Target: addiction module toxin, RelE/StbE family, from bacteria.

Target sequence: MDKVTKALKALNEYERKVAKLILEKIIRKDFSNLDIKKLKSREDIFRIRKGKIRIIYRIDKKGEVFILTIERRSDKTYKGL

Starting nanobody, numbered sequentially along the chain: QVQLVQSGGGLVQAGGSLRLSCAASVRISDIILMGWYRQAPGKQRELVADIASSGNIRYADSGKGRFTISRDNAKNTVYLQMNRLKPEDTAVYYCHAQRIGYRLVHAWGQGTQVTVSS

The predicted pose of the binder on its target:
Amino acid sequence: MDKVTKALKALNEYERKVAKLILEKIIRKDFSNLDIKKLKSREDIFRIRKGKIRIIYRIDKKGEVFILTIERRSDKTYKGL
Amino acid sequence: QVQLVQSGGGLVQAGGSLRLSCAASVRISDIILMGWYRQAPGKQRELVADIASSGNIRYADSGKGRFTISRDNAKNTVYLQMNRLKPEDTAVYYCHAQRIGYRLVHAWGQGTQVTVSS
């Protein structure tokens, strides 16, 4: 089972629906109404957030999409503090 | 690894209807996006319609109002109902799917010819 499939199974049903909606929009290249941020120092890596779900993905020069992470934003109490 | 098996297609007179089917070798719930593209001679392959696992549907302008995409999860099958066909709809129609994964894996059906005579 690949990392993305495993990450989706770790989410609850509502969170999984949100994550799949984000994935759908990435695949369709429909980025309207999405909270998208290009990661610092990388032209080809992006982060999308919706609710507690964050997806990090990469688009190569040929337009192929690679899903790097899917995660719930409930991080540790201190993010590196 | 996803195999897509198409059926339907053929020769029809202008104004007629055809229904294309595409059966997947995996559960459709494991597919994030599934739909159809078409390619006429000398033209680039273009989107016709697709349906996401959420049920959200997208239609290209060329078939909007005439084509209807639907999905039957129990049969792992997606359908394209094409009504009021025009000679301009003549093309090879390809089923397409994208599975969830690290690399968004594309799968394509074998293609089916649709020919609309005037």

Everything said here about structures and binding comes from computational prediction, not measurement.

## Round 1: position 56

Changing the binder's asparagine 56 to tyrosine underperformed the starting design, the initial reference, in silico. In CDR2, Asn56 had hydrogen-bonded to Glu24 on a target helix. The ring lay against target Arg28 instead, and new bonds from the binder's Ser53 and Ser54 to Glu24 apparently did not compensate.

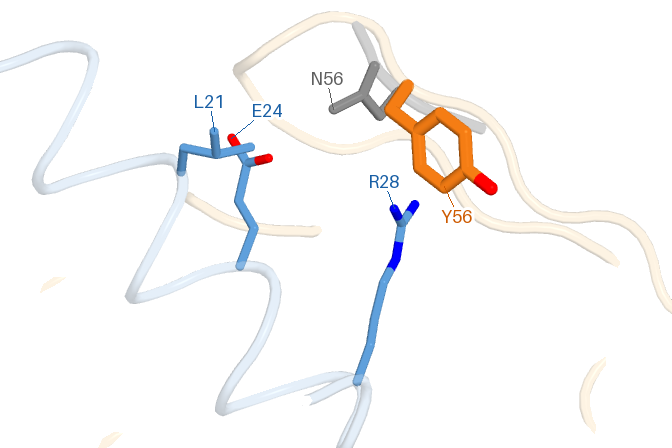
Asparagine 56 to tyrosine near target Glu24 and Arg28, with the old side chain gray, the new one orange and target residues blue. The close-ups each come from a single predicted structure, whose polar contacts are dashed; the text counts only contacts that most of the models share.

## Round 2: position 52

Alanine 52 to threonine, in CDR2, was predicted to be helpful and became the reference. Alanine had only rested against target Glu24. Threonine hydrogen-bonded to it and also reached Arg28, so its extra bulk and hydroxyl probably suited the space. The binder's Ser53 and Ser54 gained bonds to Glu24, while Asn56 lost its own.

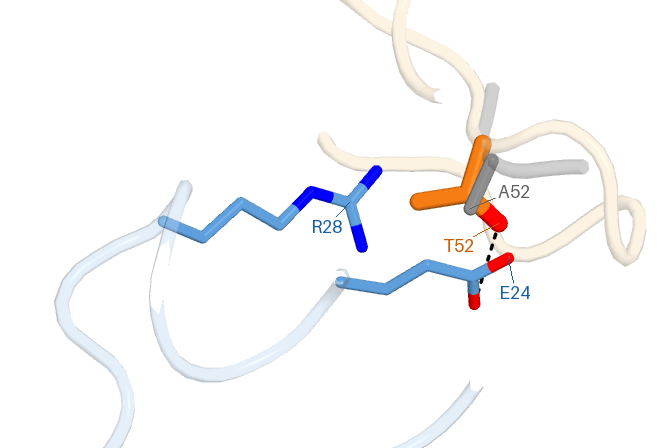
Alanine 52 to threonine, with target Glu24 and Arg28.

## Round 3: position 103

Arginine 103 to phenylalanine, in CDR3, made no clear difference in silico and was not kept. Arginine had leaned on Phe66 in a target strand, whereas the new ring found no lasting partner. The binder's Tyr102 lost backbone bonds to target Asp2 and Ile67 but gained contact with Leu68, suggesting a loop able to settle in different ways.

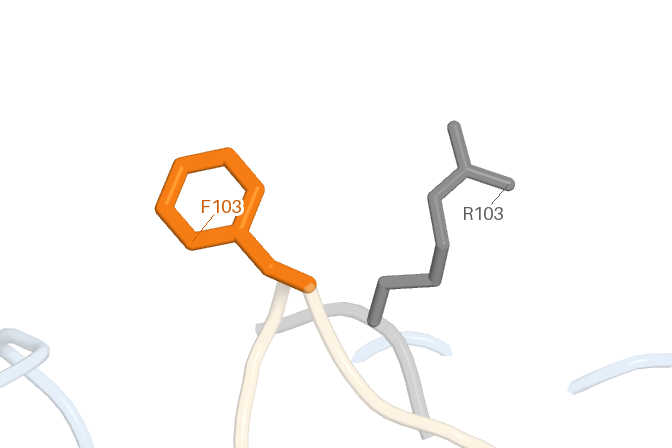
Arginine 103 to phenylalanine, with the old binder laid onto the new pose and no target residue close enough to draw.

## Round 4: positions 33, 52, 54 and 56

Together, leucine 33 to tryptophan, threonine 52 to arginine, serine 54 to asparagine and asparagine 56 to tryptophan left the binder far less likely to bind, by the model. The old residues had met target Glu24, Ile27 and Arg28; the variant could not be placed reliably. Crowding is plausible, since every replacement was larger, but no single edit could be blamed.

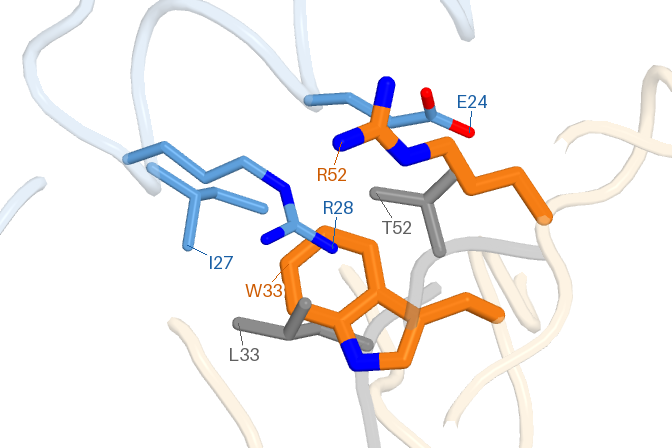
Threonine 52 to arginine and leucine 33 to tryptophan, with target Glu24, Ile27 and Arg28.

## Round 5: positions 52, 53, 100 and 102

Threonine 52 to aspartate, serine 53 to aspartate, isoleucine 100 to glutamine and tyrosine 102 to leucine were jointly predicted to be very harmful. No trustworthy binding arrangement emerged. Acids replaced hydroxyls that had bonded to target Glu24, which may have caused repulsion. Glutamine also put a polar group where Ile100 had touched target Leu8 and Lys20.

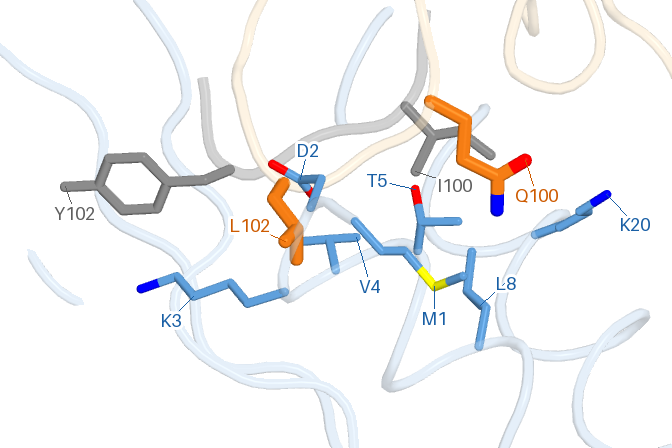
Tyrosine 102 to leucine and isoleucine 100 to glutamine, laid onto the earlier pose near target Asp2, Lys3, Leu8 and Lys20.

## Round 6: positions 100 and 104

A variant with isoleucine 100 to leucine and leucine 104 to proline outperformed the reference in silico and replaced it. CDR3 rearranged: residue 100 moved from target Leu8 and Lys20 to Val4 and Leu23, while residue 104 left Ile27, Val65 and Ile67 for Glu64 and Phe66. The binder's His106 also reached Glu64. Proline may have stiffened the loop in a useful shape, though neither edit was tried alone.

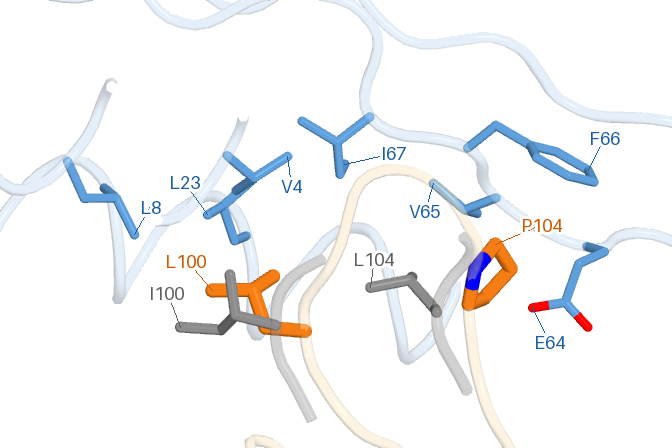
Isoleucine 100 to leucine and leucine 104 to proline, with target Val4, Leu23, Glu64 and Phe66.

## Round 7: positions 32, 100, 102 and 104

Isoleucine 32 to leucine, leucine 100 to proline, tyrosine 102 to asparagine and proline 104 to isoleucine together lowered the modelled likelihood of binding. Pro100 and Asn102 only grazed the target, giving up close contact with its Val4, Leu23 and Leu68. That loss perhaps outweighed the new contacts of Leu32 with target Leu23 and of Ile104 with Ile27 and Val65.

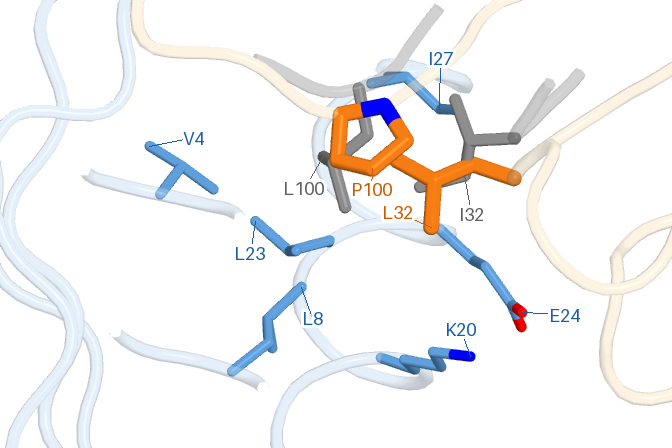
Isoleucine 32 to leucine and leucine 100 to proline, with target Val4, Leu23, Glu24 and Ile27.

## Round 8: position 58

The model rated arginine 58 to threonine, in CDR2, as harmful. Despite their like charges, Arg58 had lain against target Arg28 and hydrogen-bonded to its backbone. Threonine still bonded to Arg28 but no longer packed against it, nor did the binder's Leu33. The long side chain's reach seemed to be worth the repulsion.

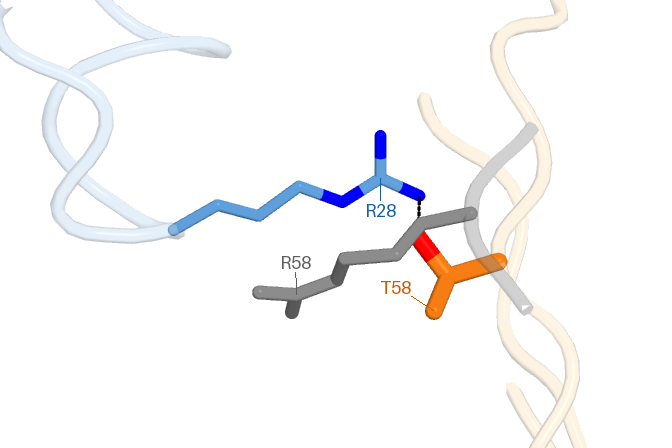
Arginine 58 to threonine, with target Arg28.

## Round 9: position 33

With leucine 33 to glycine, in CDR1, the binder underperformed in silico. Leucine had covered target Ile27 and Arg28, while glycine made no persistent contact. Removing the side chain probably left a gap over this part of the helix.

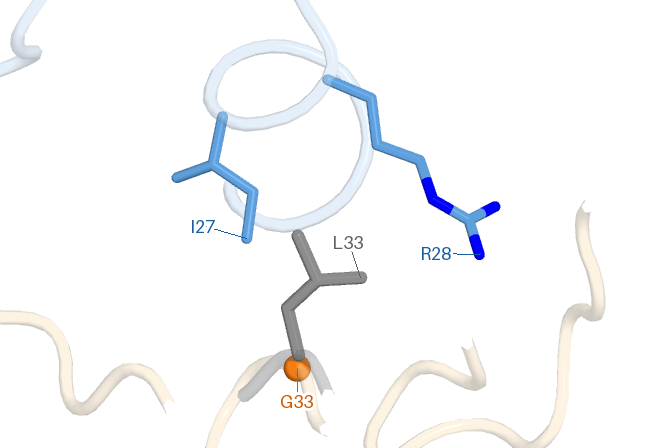
Leucine 33 to glycine, with target Ile27 and Arg28.

## Round 10: position 32

Isoleucine 32 to glutamine was predicted to be harmless but brought no gain, so the reference stood. Isoleucine had pressed against target Glu24 and Ile27, which glutamine merely brushed. The binder's Leu100 gained contact with Ile27 and Val65, possibly making up the difference.

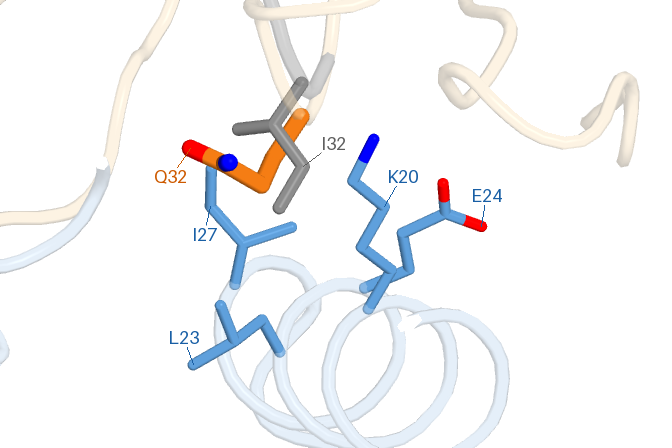
Isoleucine 32 to glutamine, with target Leu23, Glu24 and Ile27.

## Round 11: positions 32, 33, 50 and 52

The combination of isoleucine 32 to tryptophan, leucine 33 to glutamate, aspartate 50 to glutamine and threonine 52 to lysine underperformed badly in silico. Trp32 and Gln50 lost steady contact with the target, and Asp50's salt bridge to target Arg28 disappeared. Lys52 brought positive charge beside that arginine, while Glu33 set an acid against hydrophobic Ile27. Any of these could have contributed.

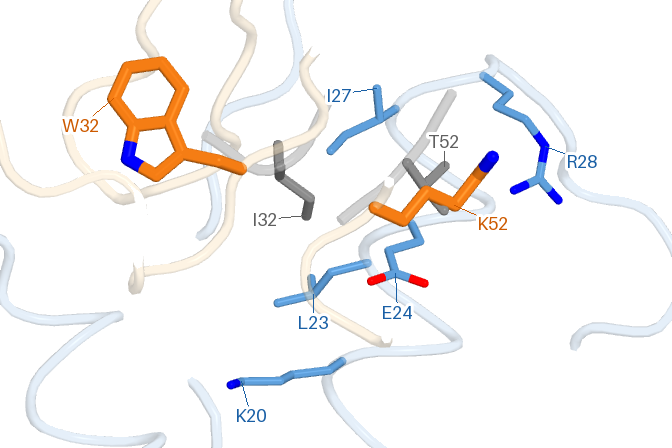
Isoleucine 32 to tryptophan and threonine 52 to lysine, with target Glu24, Ile27 and Arg28.

## Round 12: positions 50 and 52

Aspartate 50 to glutamine with threonine 52 to asparagine made binding much less likely, by the model. Again the salt bridge to target Arg28 vanished. Asn52 touched Glu24 without bonding to it and no longer reached Arg28. Both variants carrying Gln50 fared very poorly, which suggested that the charge mattered, although that edit was never isolated.

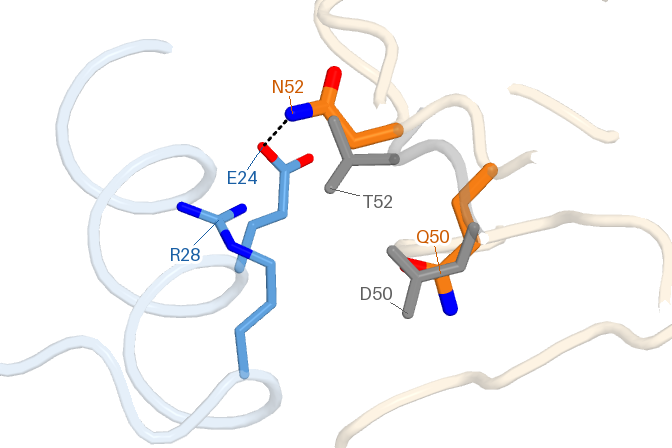
Threonine 52 to asparagine and aspartate 50 to glutamine, with target Glu24 and Arg28.

## Round 13: positions 98 and 101

Glutamine 98 to arginine plus glycine 101 to asparagine came out level with the reference in silico and was set aside. Arg98 kept its contact with target Ile27, adding a salt bridge to Glu64 and a bond to the Val65 backbone. Asn101 settled against target Asp2, which glycine had only skimmed. These added contacts did not explain the flat result.

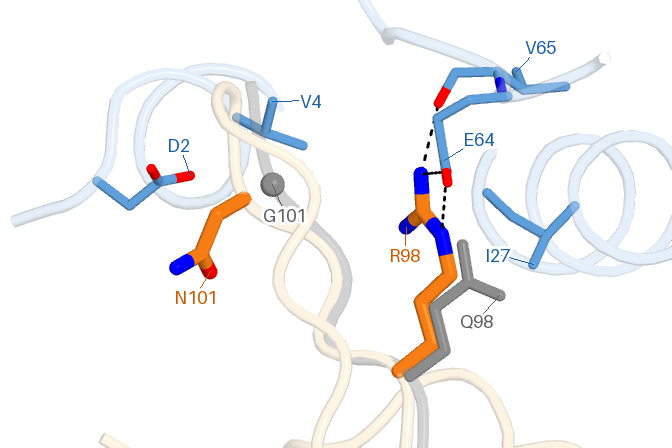
Glutamine 98 to arginine and glycine 101 to asparagine, with target Asp2, Ile27, Glu64 and Val65.

## Round 14: position 56

By the model, asparagine 56 to serine was neutral, and the reference stayed. Serine kept the backbone hydrogen bond to target Arg28 and added one through its hydroxyl. Considering the earlier tyrosine, small polar residues appeared to suit this position.

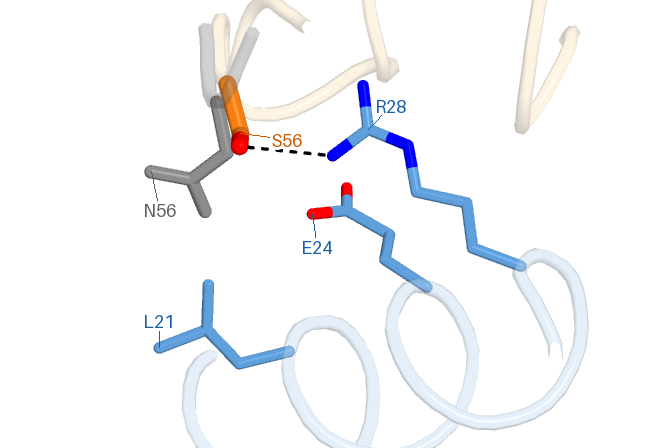
Asparagine 56 to serine, with target Glu24 and Arg28.

## Round 15: positions 32, 52, 54 and 57

Isoleucine 32 to leucine, threonine 52 to proline, serine 54 to leucine and isoleucine 57 to threonine left predicted binding about unchanged and were not adopted. Pro52 and Leu54 gave up side-chain bonds to target Glu24, but Pro52 still packed against Glu24 and Arg28, and Leu54 reached Lys17, Lys20 and Leu21. Leu32 added target Leu23, while residue 57 stayed peripheral. Nonpolar contact may have substituted for the lost bonds.

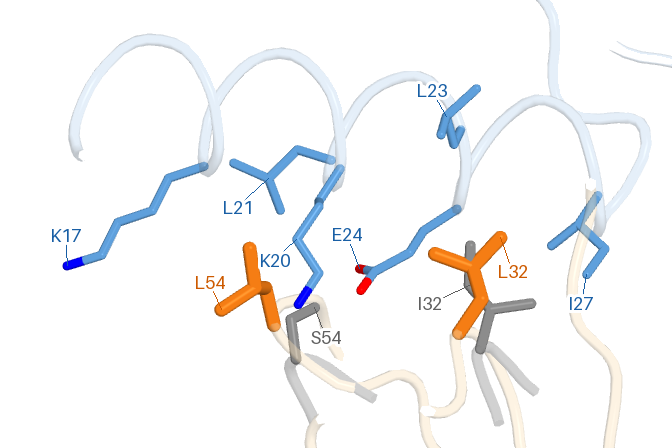
Isoleucine 32 to leucine and serine 54 to leucine, with target Lys17, Lys20, Leu21, Leu23 and Glu24.

## Round 16: position 102

Tyrosine 102 to phenylalanine was predicted to be harmless, without displacing the reference. The ring stayed on target Leu68, while the backbone bond to Asp2 was lost. Neither that bond nor the hydroxyl seemed essential.

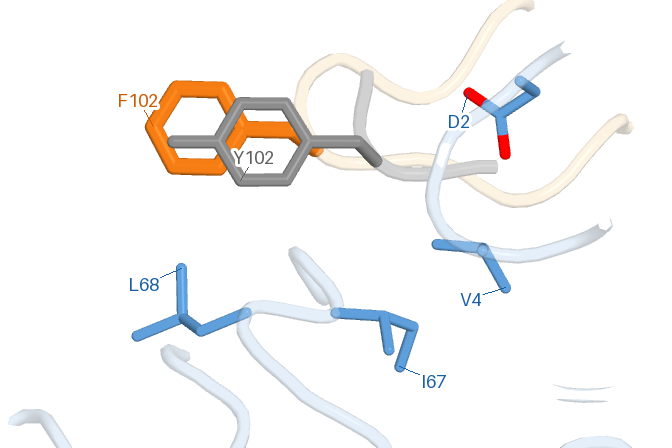
Tyrosine 102 to phenylalanine, with target Asp2 and Leu68.

## Round 17: positions 29, 32, 52 and 56

Serine 29 to aspartate, isoleucine 32 to glutamine, threonine 52 to leucine and asparagine 56 to serine together outperformed the reference in silico and were carried forward. Leu52 packed against target Glu24 and Arg28 without threonine's hydrogen bond. Gln32 retained Ile27, Ser56 bonded to Arg28, and residue 29 still had no steady partner. The binder's Leu100 gained target Ile26, Ile27 and Val65. Gln32 and Ser56 had each been neutral alone, so the gain might have come from Leu52, Asp29 or the combination.

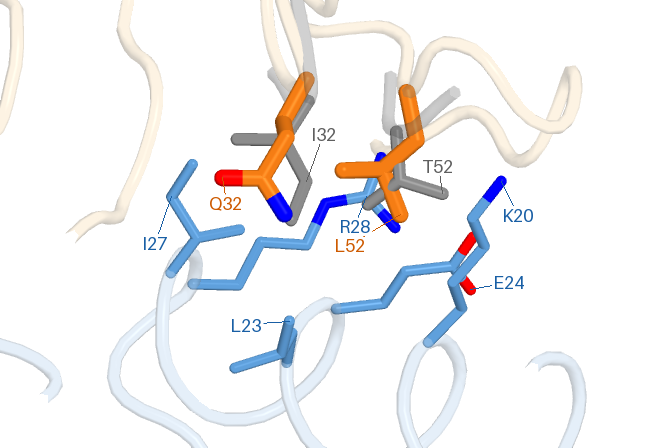
Threonine 52 to leucine and isoleucine 32 to glutamine, with target Glu24, Ile27 and Arg28.

## Round 18: position 100

For leucine 100 to histidine, the prediction was severe harm. Leucine had nestled among target Leu23, Ile26, Ile27, Val65 and Ile67. Histidine bonded to the backbone of Leu23 and Ile27 but lost Val65. Those bonds probably could not repay the cost of burying a polar ring in a hydrophobic pocket.

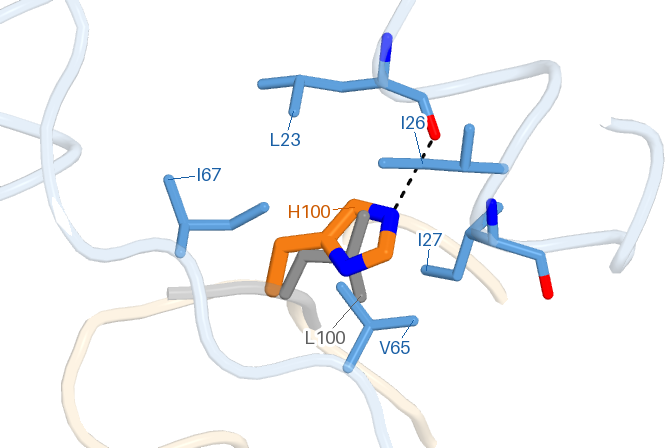
Leucine 100 to histidine, with target Leu23, Ile26, Ile27, Val65 and Ile67.

## Final design

The best design came from round 17. It far outperformed the start in silico, with a confidently predicted interface, and differed by Asp29, Gln32, Leu52, Ser56, Leu100 and Pro104.

Final sequence: QVQLVQSGGGLVQAGGSLRLSCAASVRIDDIQLMGWYRQAPGKQRELVADILSSGSIRYADSGKGRFTISRDNAKNTVYLQMNRLKPEDTAVYYCHAQRLGYRPVHAWGQGTQVTVSS

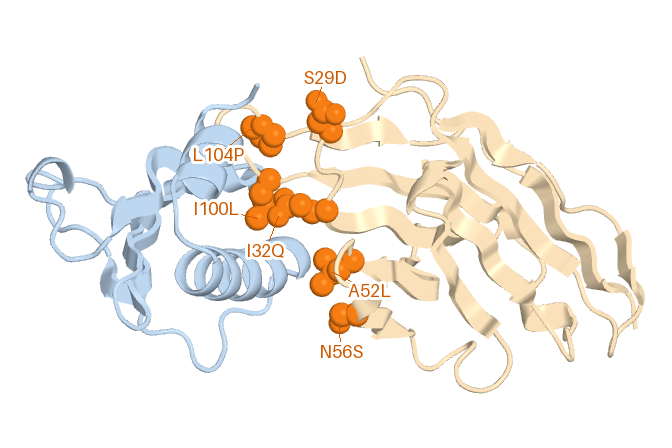
The final complex, with the target pale blue, the binder pale orange and side chains that differ from the start as orange spheres.

## What the target wants from a binder

The predictions favored an aliphatic residue, leucine, at binder position 100, filling the pocket between the target's helix and strand, with Leu33 covering target Ile27. Around target Arg28, they favored an acid at 50, arginine at 58 and a small polar residue at 56. Position 52 did well with threonine or leucine spanning target Glu24 and Arg28. Along the strand, the favored designs set Pro104 against target Glu64 and Phe66, and an aromatic ring at 102 against Leu68. Positions 32 and 103 were more forgiving.

The predictions argued against histidine at 100, glycine at 33, tyrosine at 56 and shortening Arg58. Less certainly, because the edits came in groups, they disfavored neutralizing Asp50, placing a charge at 52 and crowding the helix with tryptophans.